Mutations in a nanobody modelled against a helical backbone metal receptor

The target was a helical backbone metal receptor from Enterobacterales.

Target sequence: MKSFLNIAPHRSIWLAFSFLLYGFLYSFLYGFSAPLYAAASRVISLAPSTTELAYAAGLGDQLIAVSAYSDYPEAAKNLEQVADWQGINVERIIALKPDLILAWRGGNPQRPLEQLAALGIPIFYSDVKKVEDVAAELERLADYSPSPD

Starting nanobody, numbered sequentially along the chain: QVQLVESGGGLVQAGDSLRVSCAGSGFFLFFFPLGWFRQAPGKEREFVASIIGRSYTKYADSVRGRFTISRDNAESMMYLQMNSLKPEDTAVYYCAAGSGWPKKVGDPEDYDYWGQGTQVTVSS

Predicted starting complex, target first:
């Protein structure tokens, strides 16, 4: 009776657990990176500070327009300018069809930003006062990047 | 908690150079438009220089070509390098930071944070 029951069903169970574990890990990795965040593809930055943040967060390739004085990194100098100290060019911004706007909370005029928000354009408000704020905003902005740097 | 602190003022002779510095305490200067103003005894505070971003600079006509504004964002510092100093450059020099875009370059009402000032005296 002893020798005929020495089948090793544990190996089959082990292989099944391995496949389930790989399937769980695979779903966790892909599910974790995709559905919570809509990657931005047409980003407009309304201040020099938000331009630098965008590049640091890996959104540099998605920038289609920036503010005046966006002089860092060097690549930002070649982008169309849609904001300066006189205001925000709302008509041009709408025509560019952005899917994300980066605004400087204390520096950009509030009424044009409210107008853009009312059209359903997502606005990221930057309000950096301390060095700790920079890291927190970079993490939030990186969630919009299609390729995390 | 938020402070700007000037340093580097002093007594110099006409033709000398001097660098004044501005340190940000309690906040990170990287994101702020910055400026230097000065006030001679009995006169109104006047614009000297401003910097927006890393390199967009403006100067008062009286100092253009002699003064250079710069910033070091990593150190949270702003500088004013003053060359070829003249007796008429004698003043208290103030650093200033704006929480928004200046509506007019050189308007002190566009700046929300000010230092206590550093005295620069240029003797003939």
């Amino acid at each position: 009776m002893k020798s005929f029951l020495n089948i090793a069903p544990h190996r089959s169970i082990w292989l099944a657990f391995s496949f389930l574990l790989y399937g769980f890990l695979y779903s966790f990795l892909y599910g974790f990176s995709a559905p919570l965040y809509a990657a931005a593809s047409r980003v407009i930055s309304l201040a020099p500070s938000t331009t630098e943040l965008a590049y640091a967060a890996g959104l540099g390739d998605q920038l289609i327009a920036v503010s005046a004085y966006s002089d860092y990194p060097e690549a930002a100098k070649n982008l169309e300018q849609v904001a300066d100290w006189q205001g925000i060019n709302v008509e041009r911004i709408i025509a560019l069809k952005p899917d994300l706007i980066l605004a400087w909370r204390g520096g950009n005029p509030q009424r044009p930003l409210e107008q853009l928000a009312a059209l359903g354009i997502p606005i990221f408000y930057s309000d950096v006062k301390k060095v700790e704020d920079v890291a927190a905003e970079l993490e939030r902005l990186a969630d919009y990047s299609p390729s995390p740097d | 908690q938020v402070q700007l602190v000037e340093s580097g003022g002093g007594l110099v002779q006409a033709g000398d150079s001097l660098r004044v510095s501005c340190a940000g305490s309690g906040f990170f200067l990287f994101f702020f438009p910055l400026g230097w103003f000065r006030q001679a005894p009995g006169k109104e505070r006047e614009f000297v220089a401003s910097i927006i971003g890393r390199s967009y600079t403006k100067y008062a006509d009286s100092v253009r070509g002699r003064f250079t504004i710069s910033r070091d964002n990593a150190e949270s510092m702003m500088y004013l390098q003053m060359n070829s100093l003249k007796p008429e450059d004698t003043a208290v020099y103030y650093c200033a930071a704006g929480s928004g875009w200046p509506k007019k370059v050189g308007d002190p009402e566009d700046y929300d944070y000010w230092g206590q000032g550093t005295q620069v005296t240029v003797s003939s």

All structures were computer models, and the effects on binding were predicted from them rather than measured.

1. R54D, in the nanobody's CDR2, was predicted to impair binding. The mutation replaced a long, positively charged side chain with a short, negative one. Neither the starting design nor the variant could be placed reliably on the target, so no particular contact explained the loss.

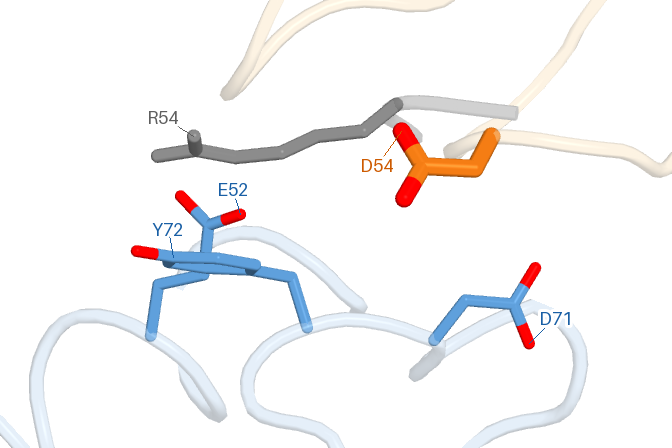
R54D near target E52, D71 and Y72, with the old side chain in gray, the new one in orange and target residues in blue. Throughout, dashed lines are the polar contacts of just the one model drawn; the text counts only contacts that most of the models share.

2. With R54K, predicted affinity also fell below that of the starting design. The binding mode remained uncertain. Since lysine preserved the positive charge, the two substitutions suggested that arginine's reach or its branched guanidinium group mattered beyond charge alone.

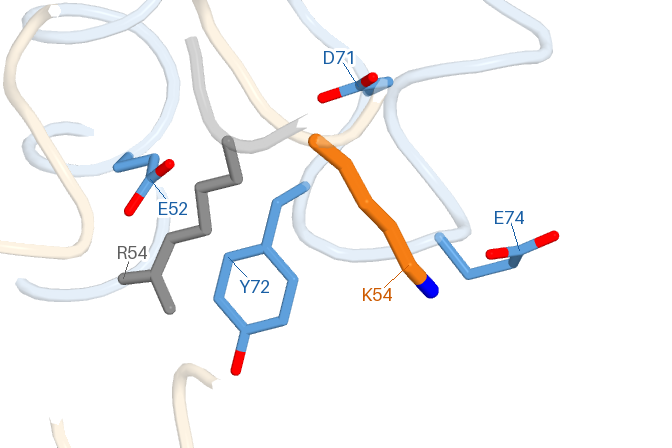
R54K with target E52, D71, Y72 and E74.

3. Y56F, also in CDR2, left predicted binding about the same and was not kept. There was no dependable pose to inspect, but the tyrosine hydroxyl appeared to contribute little at this stage.

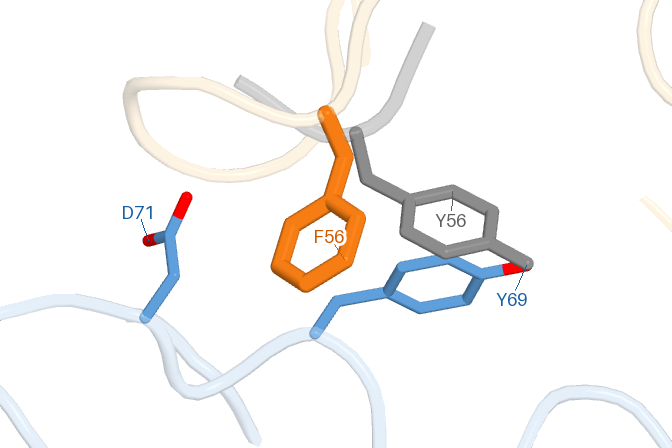
Y56F beside target Y69 and D71.

4. The CDR2 mutation I52V was expected neither to help nor to hurt. It shortened a branched hydrophobic side chain by one carbon and left the nanobody's placement unresolved. Isoleucine was retained.

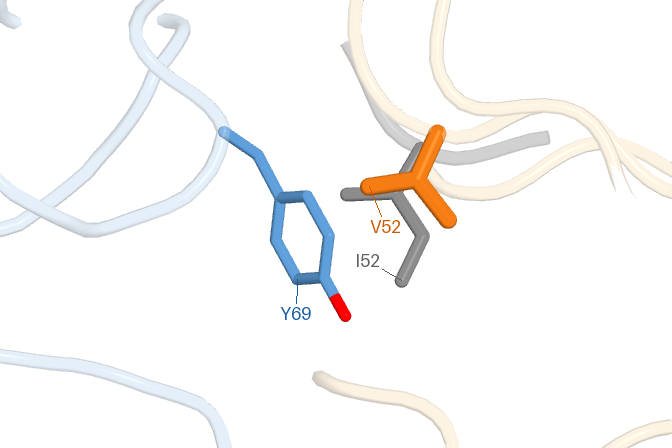
I52V next to target Y69.

5. F30Y/G53R was predicted to bind more weakly than the starting design. It added a hydroxyl in CDR1 and replaced a flexible CDR2 glycine with a large, charged residue. With both changes made together and no trustworthy pose, the loss could not be assigned to either.

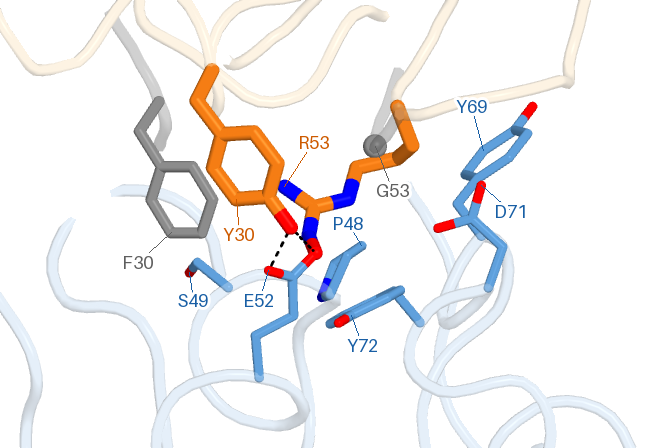
F30Y/G53R with target P48, S49, E52, Y69, D71 and Y72.

6. I52K was expected to hurt binding, and the starting sequence remained the best design so far. The models again offered no reliable contacts. Tolerance of valine but not lysine suggested a preference for a compact, nonpolar side chain here.

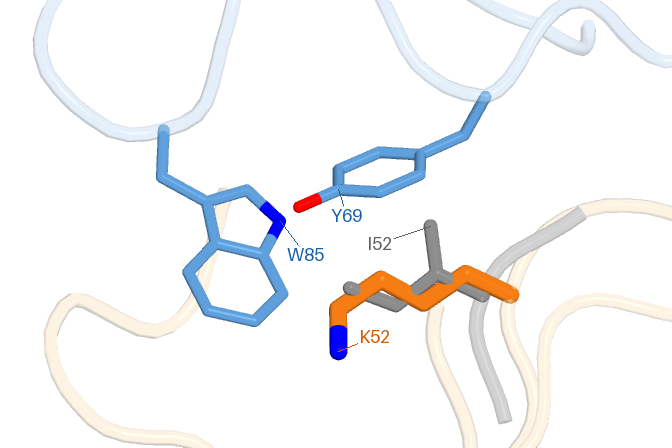
I52K near target Y69 and W85.

7. F30N, in CDR1, was predicted to improve binding greatly and became the best design so far. The nanobody now adopted a well-defined pose, yet its N30 made no persistent contact with the target, so direct interactions did not explain the gain. Removing the bulky aromatic ring may have allowed the surrounding loop to settle against the target.

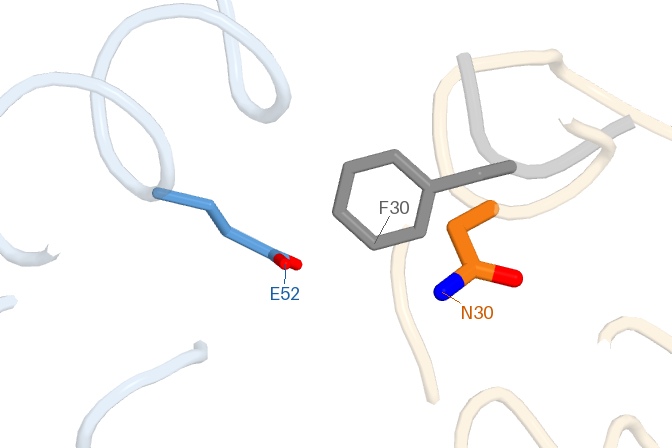
F30N shown with target E52.

8. Predicted affinity rose further with F32Y/S55T, and both mutations were carried forward alongside F30N. In CDR1, F32 had rested against target K129, whereas Y32 formed a hydrogen bond to the backbone of target V128. Tyrosine suits such a site because it combines an aromatic ring with a polar tip. In CDR2, T55 preserved the backbone and side-chain hydrogen bonds that serine had made to target D71. Elsewhere, binder Y56 gained contact with D71, and binder W101 lost contact with target G107. The new hydrogen bond was a plausible contributor, but neither mutation was tested alone.

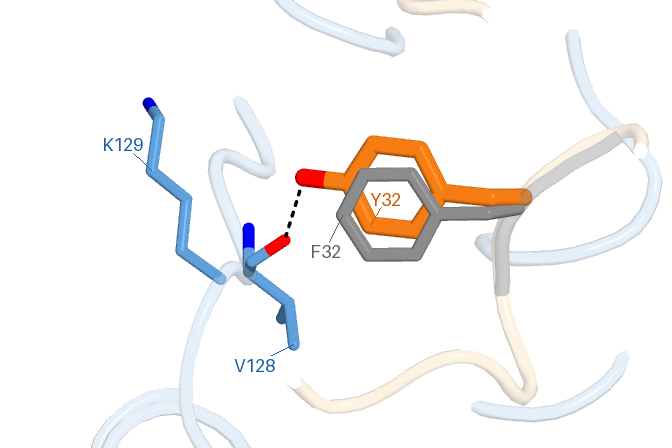
F32Y beside target V128 and K129.

9. F31T, in CDR1, was predicted to bind far more weakly than the best design so far. The phenylalanine had lain against target S49, L53 and V128. Threonine instead touched target P48 and W104 and hydrogen-bonded to S49. Nearby, binder F28 lost its packing against target V128 and K130, as well as its backbone hydrogen bond with K129. The large ring therefore seemed to anchor this stretch of CDR1 on a partly hydrophobic patch, a role that a new polar contact could not replace.

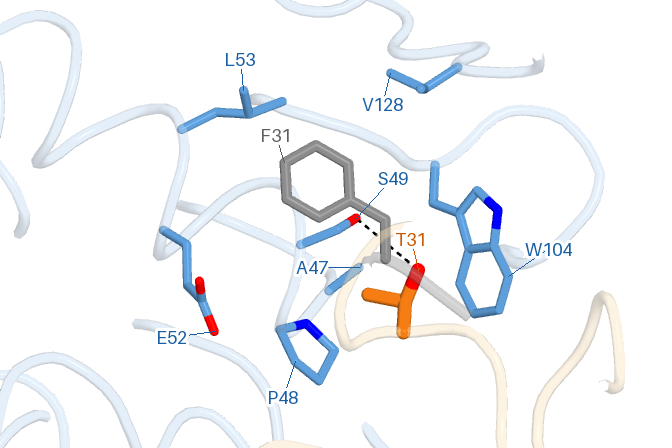
F31T among target P48, S49, L53, W104 and V128.

10. Predicted affinity fell sharply with G53D/G100L. Binder G53 had only grazed target Y69 and D71, while G100, in CDR3, had brushed target W104, G106 and G107. The variant no longer had a reliable pose. Aspartate may have been repelled by D71, leucine may have crowded the target loop, or either may have disturbed a backbone shape that glycine allowed. These possibilities were not separated, and both glycines stayed.

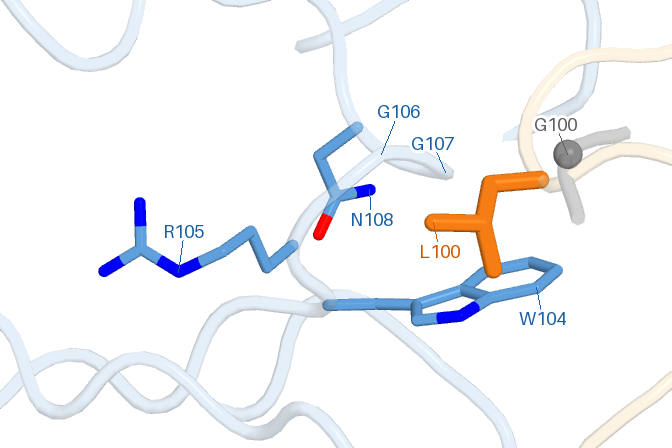
G100L laid onto the earlier design's pose, with target W104, R105, G106, G107 and N108.

11. Y56H/S99I was predicted to impair binding and was set aside. Like the tyrosine before it, H56 lay against target Y69 and D71, and it added a hydrogen bond to D71. In CDR3, I99 kept the main-chain hydrogen bond with target G107, which requires no particular side chain. The contacts thus gave no clear reason for the decline, although the smaller histidine ring may have covered the target less well.

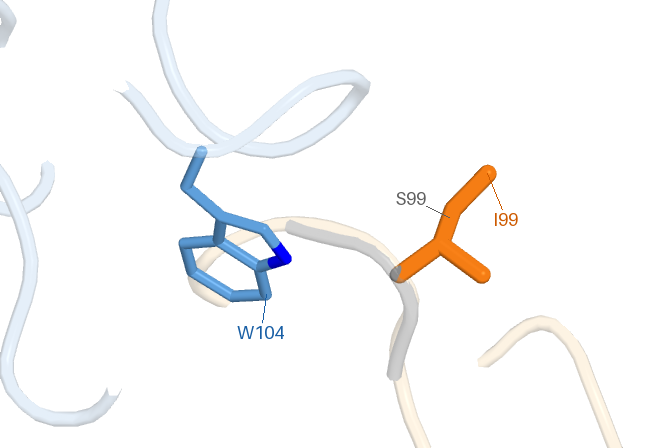
S99I near target W104.

12. W101F, in CDR3, was predicted to bind more tightly and became the best design so far. Tryptophan had contacted target P48, S67, Y69, D84, W85 and W104, and phenylalanine retained all of these except W104. The gain came without a new partner, suggesting that the smaller ring fitted more comfortably into this aromatic-rich site.

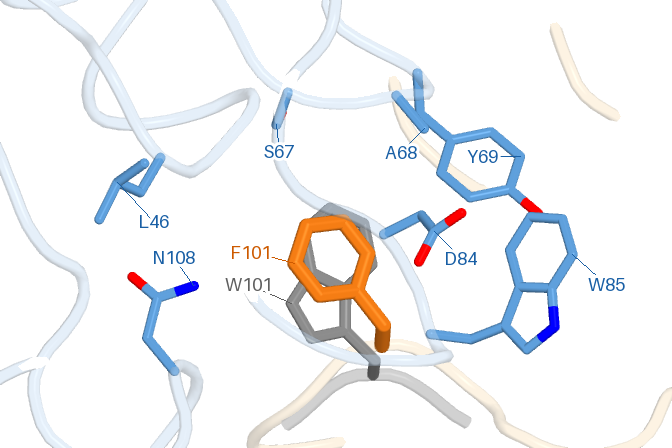
W101F among target L46, S67, A68, Y69, D84, W85 and N108.

13. Y56I lowered predicted affinity and was not adopted. Isoleucine touched the same target residues as tyrosine, Y69 and D71, so the difference presumably lay in the quality of the packing. A broad, flat ring may suit this surface better than a branched aliphatic group, consistent with the earlier tolerance of phenylalanine.

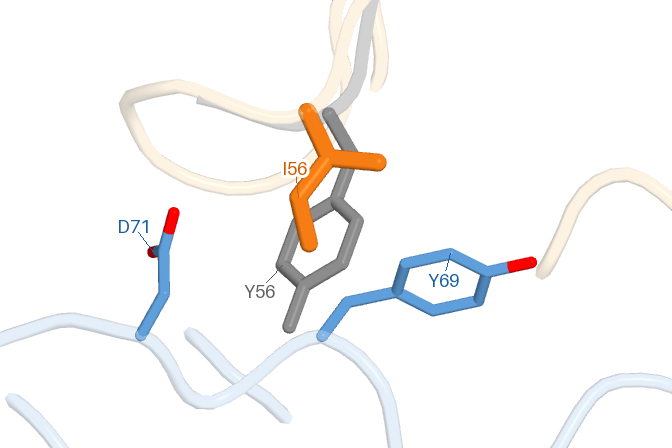
Y56I beside target Y69 and D71.

14. N30L/G53S was expected to hurt binding. Leucine, like asparagine, found no lasting target partner at position 30. S53 made closer contact with target Y69 than glycine had and hydrogen-bonded to target D71. Binder F27 gained a backbone hydrogen bond with target K129, binder R54 gained packing against target E52, and T55 replaced Y56 in packing against D71. The added contacts did not explain the weaker prediction, though the rearrangement of CDR2 may have carried a cost. The pair was dropped.

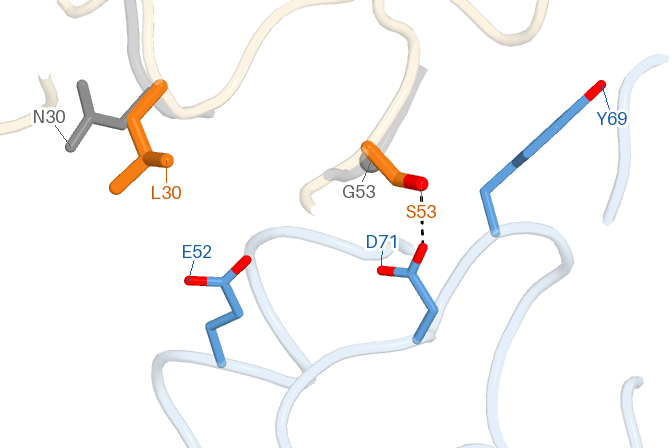
N30L/G53S with target E52, Y69 and D71.

15. G53S/S99I made little difference to predicted binding and was not kept. S53 again engaged target Y69 and D71, while I99 leaned on target G106 in place of serine's backbone hydrogen bond with G107. In CDR1, F28 gained a backbone hydrogen bond with target V128, and Y32 exchanged its own bond to V128 for contact with target W104. In CDR2, R54 lost its backbone bond to D71, and T55 again took over from Y56 in packing there. Gains and losses appeared roughly to cancel.

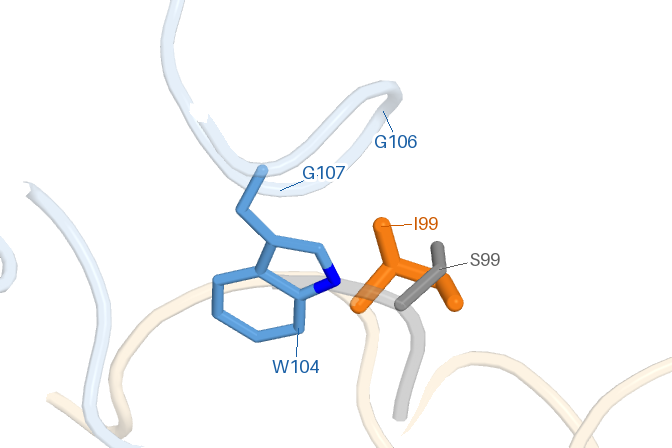
S99I with target W104, G106 and G107.

16. N30L alone left predicted affinity essentially unchanged, so asparagine stayed. Neither residue held a stable contact with the target. The tolerance of leucine suggested that F30N had helped by removing phenylalanine rather than by adding polarity. It also pointed to G53S, alone or in combination with leucine, as the likelier liability in variant 14, although serine had been tolerated alongside S99I.

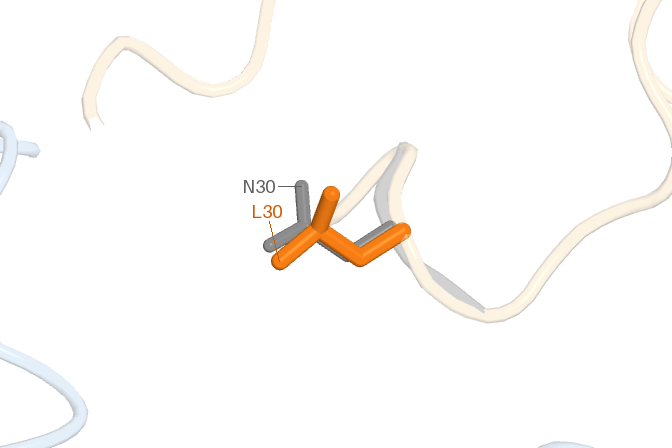
N30L with the old binder laid onto the new pose and no target residue close enough to be drawn.

The best design overall was variant 12, which carried F30N/F32Y/S55T/W101F. It had a confidently modelled interface and was predicted to bind far more tightly than the starting nanobody.

Final sequence: QVQLVESGGGLVQAGDSLRVSCAGSGFFLNFYPLGWFRQAPGKEREFVASIIGRTYTKYADSVRGRFTISRDNAESMMYLQMNSLKPEDTAVYYCAAGSGFPKKVGDPEDYDYWGQGTQVTVSS

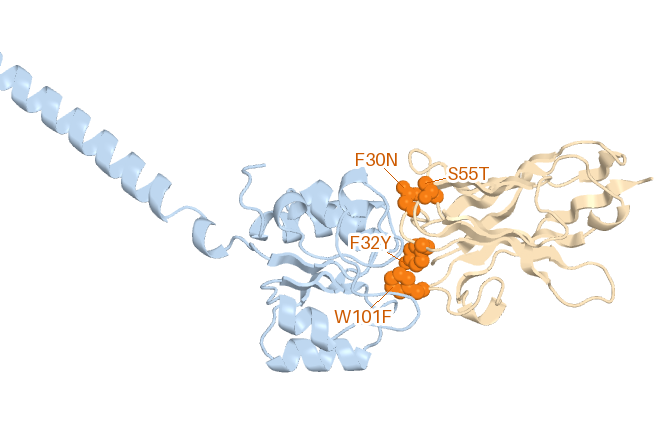
The whole final complex, with the target in pale blue, the binder in pale orange and side chains that differ from the start as orange spheres.

Against this target, the predictions favored aromatic side chains in all three binding loops, supported by hydrogen bonds to the target backbone and D71. In CDR1, F28 covered target V128, K130, V131 and V134 and paired with the backbone of K129. F31 supplied a large hydrophobic ring against target S49, L53 and V128, Y32 bonded to the V128 backbone, and P33 rested on target W104. Position 30 did best with a nonaromatic residue, either asparagine or leucine.

In CDR2, the models favored nonpolar I52 and aromatic Y56 against target Y69, with T55 hydrogen-bonding to D71. Arginine was preferred at 54, where it formed a salt bridge with target E52, lay against Y72 and bonded through its backbone to D71. In CDR3, S99 paired with the backbone of target G107, and phenylalanine was preferred to tryptophan at 101.

The predictions argued against phenylalanine at binder position 30, threonine at 31, lysine at 52, aspartate or lysine at 54, isoleucine at 56, and the combined introduction of charge and bulk at glycines 53 and 100. Several variants gained hydrogen bonds yet lost predicted affinity, suggesting that the fit of the loops and their rings mattered more than extra polar contacts.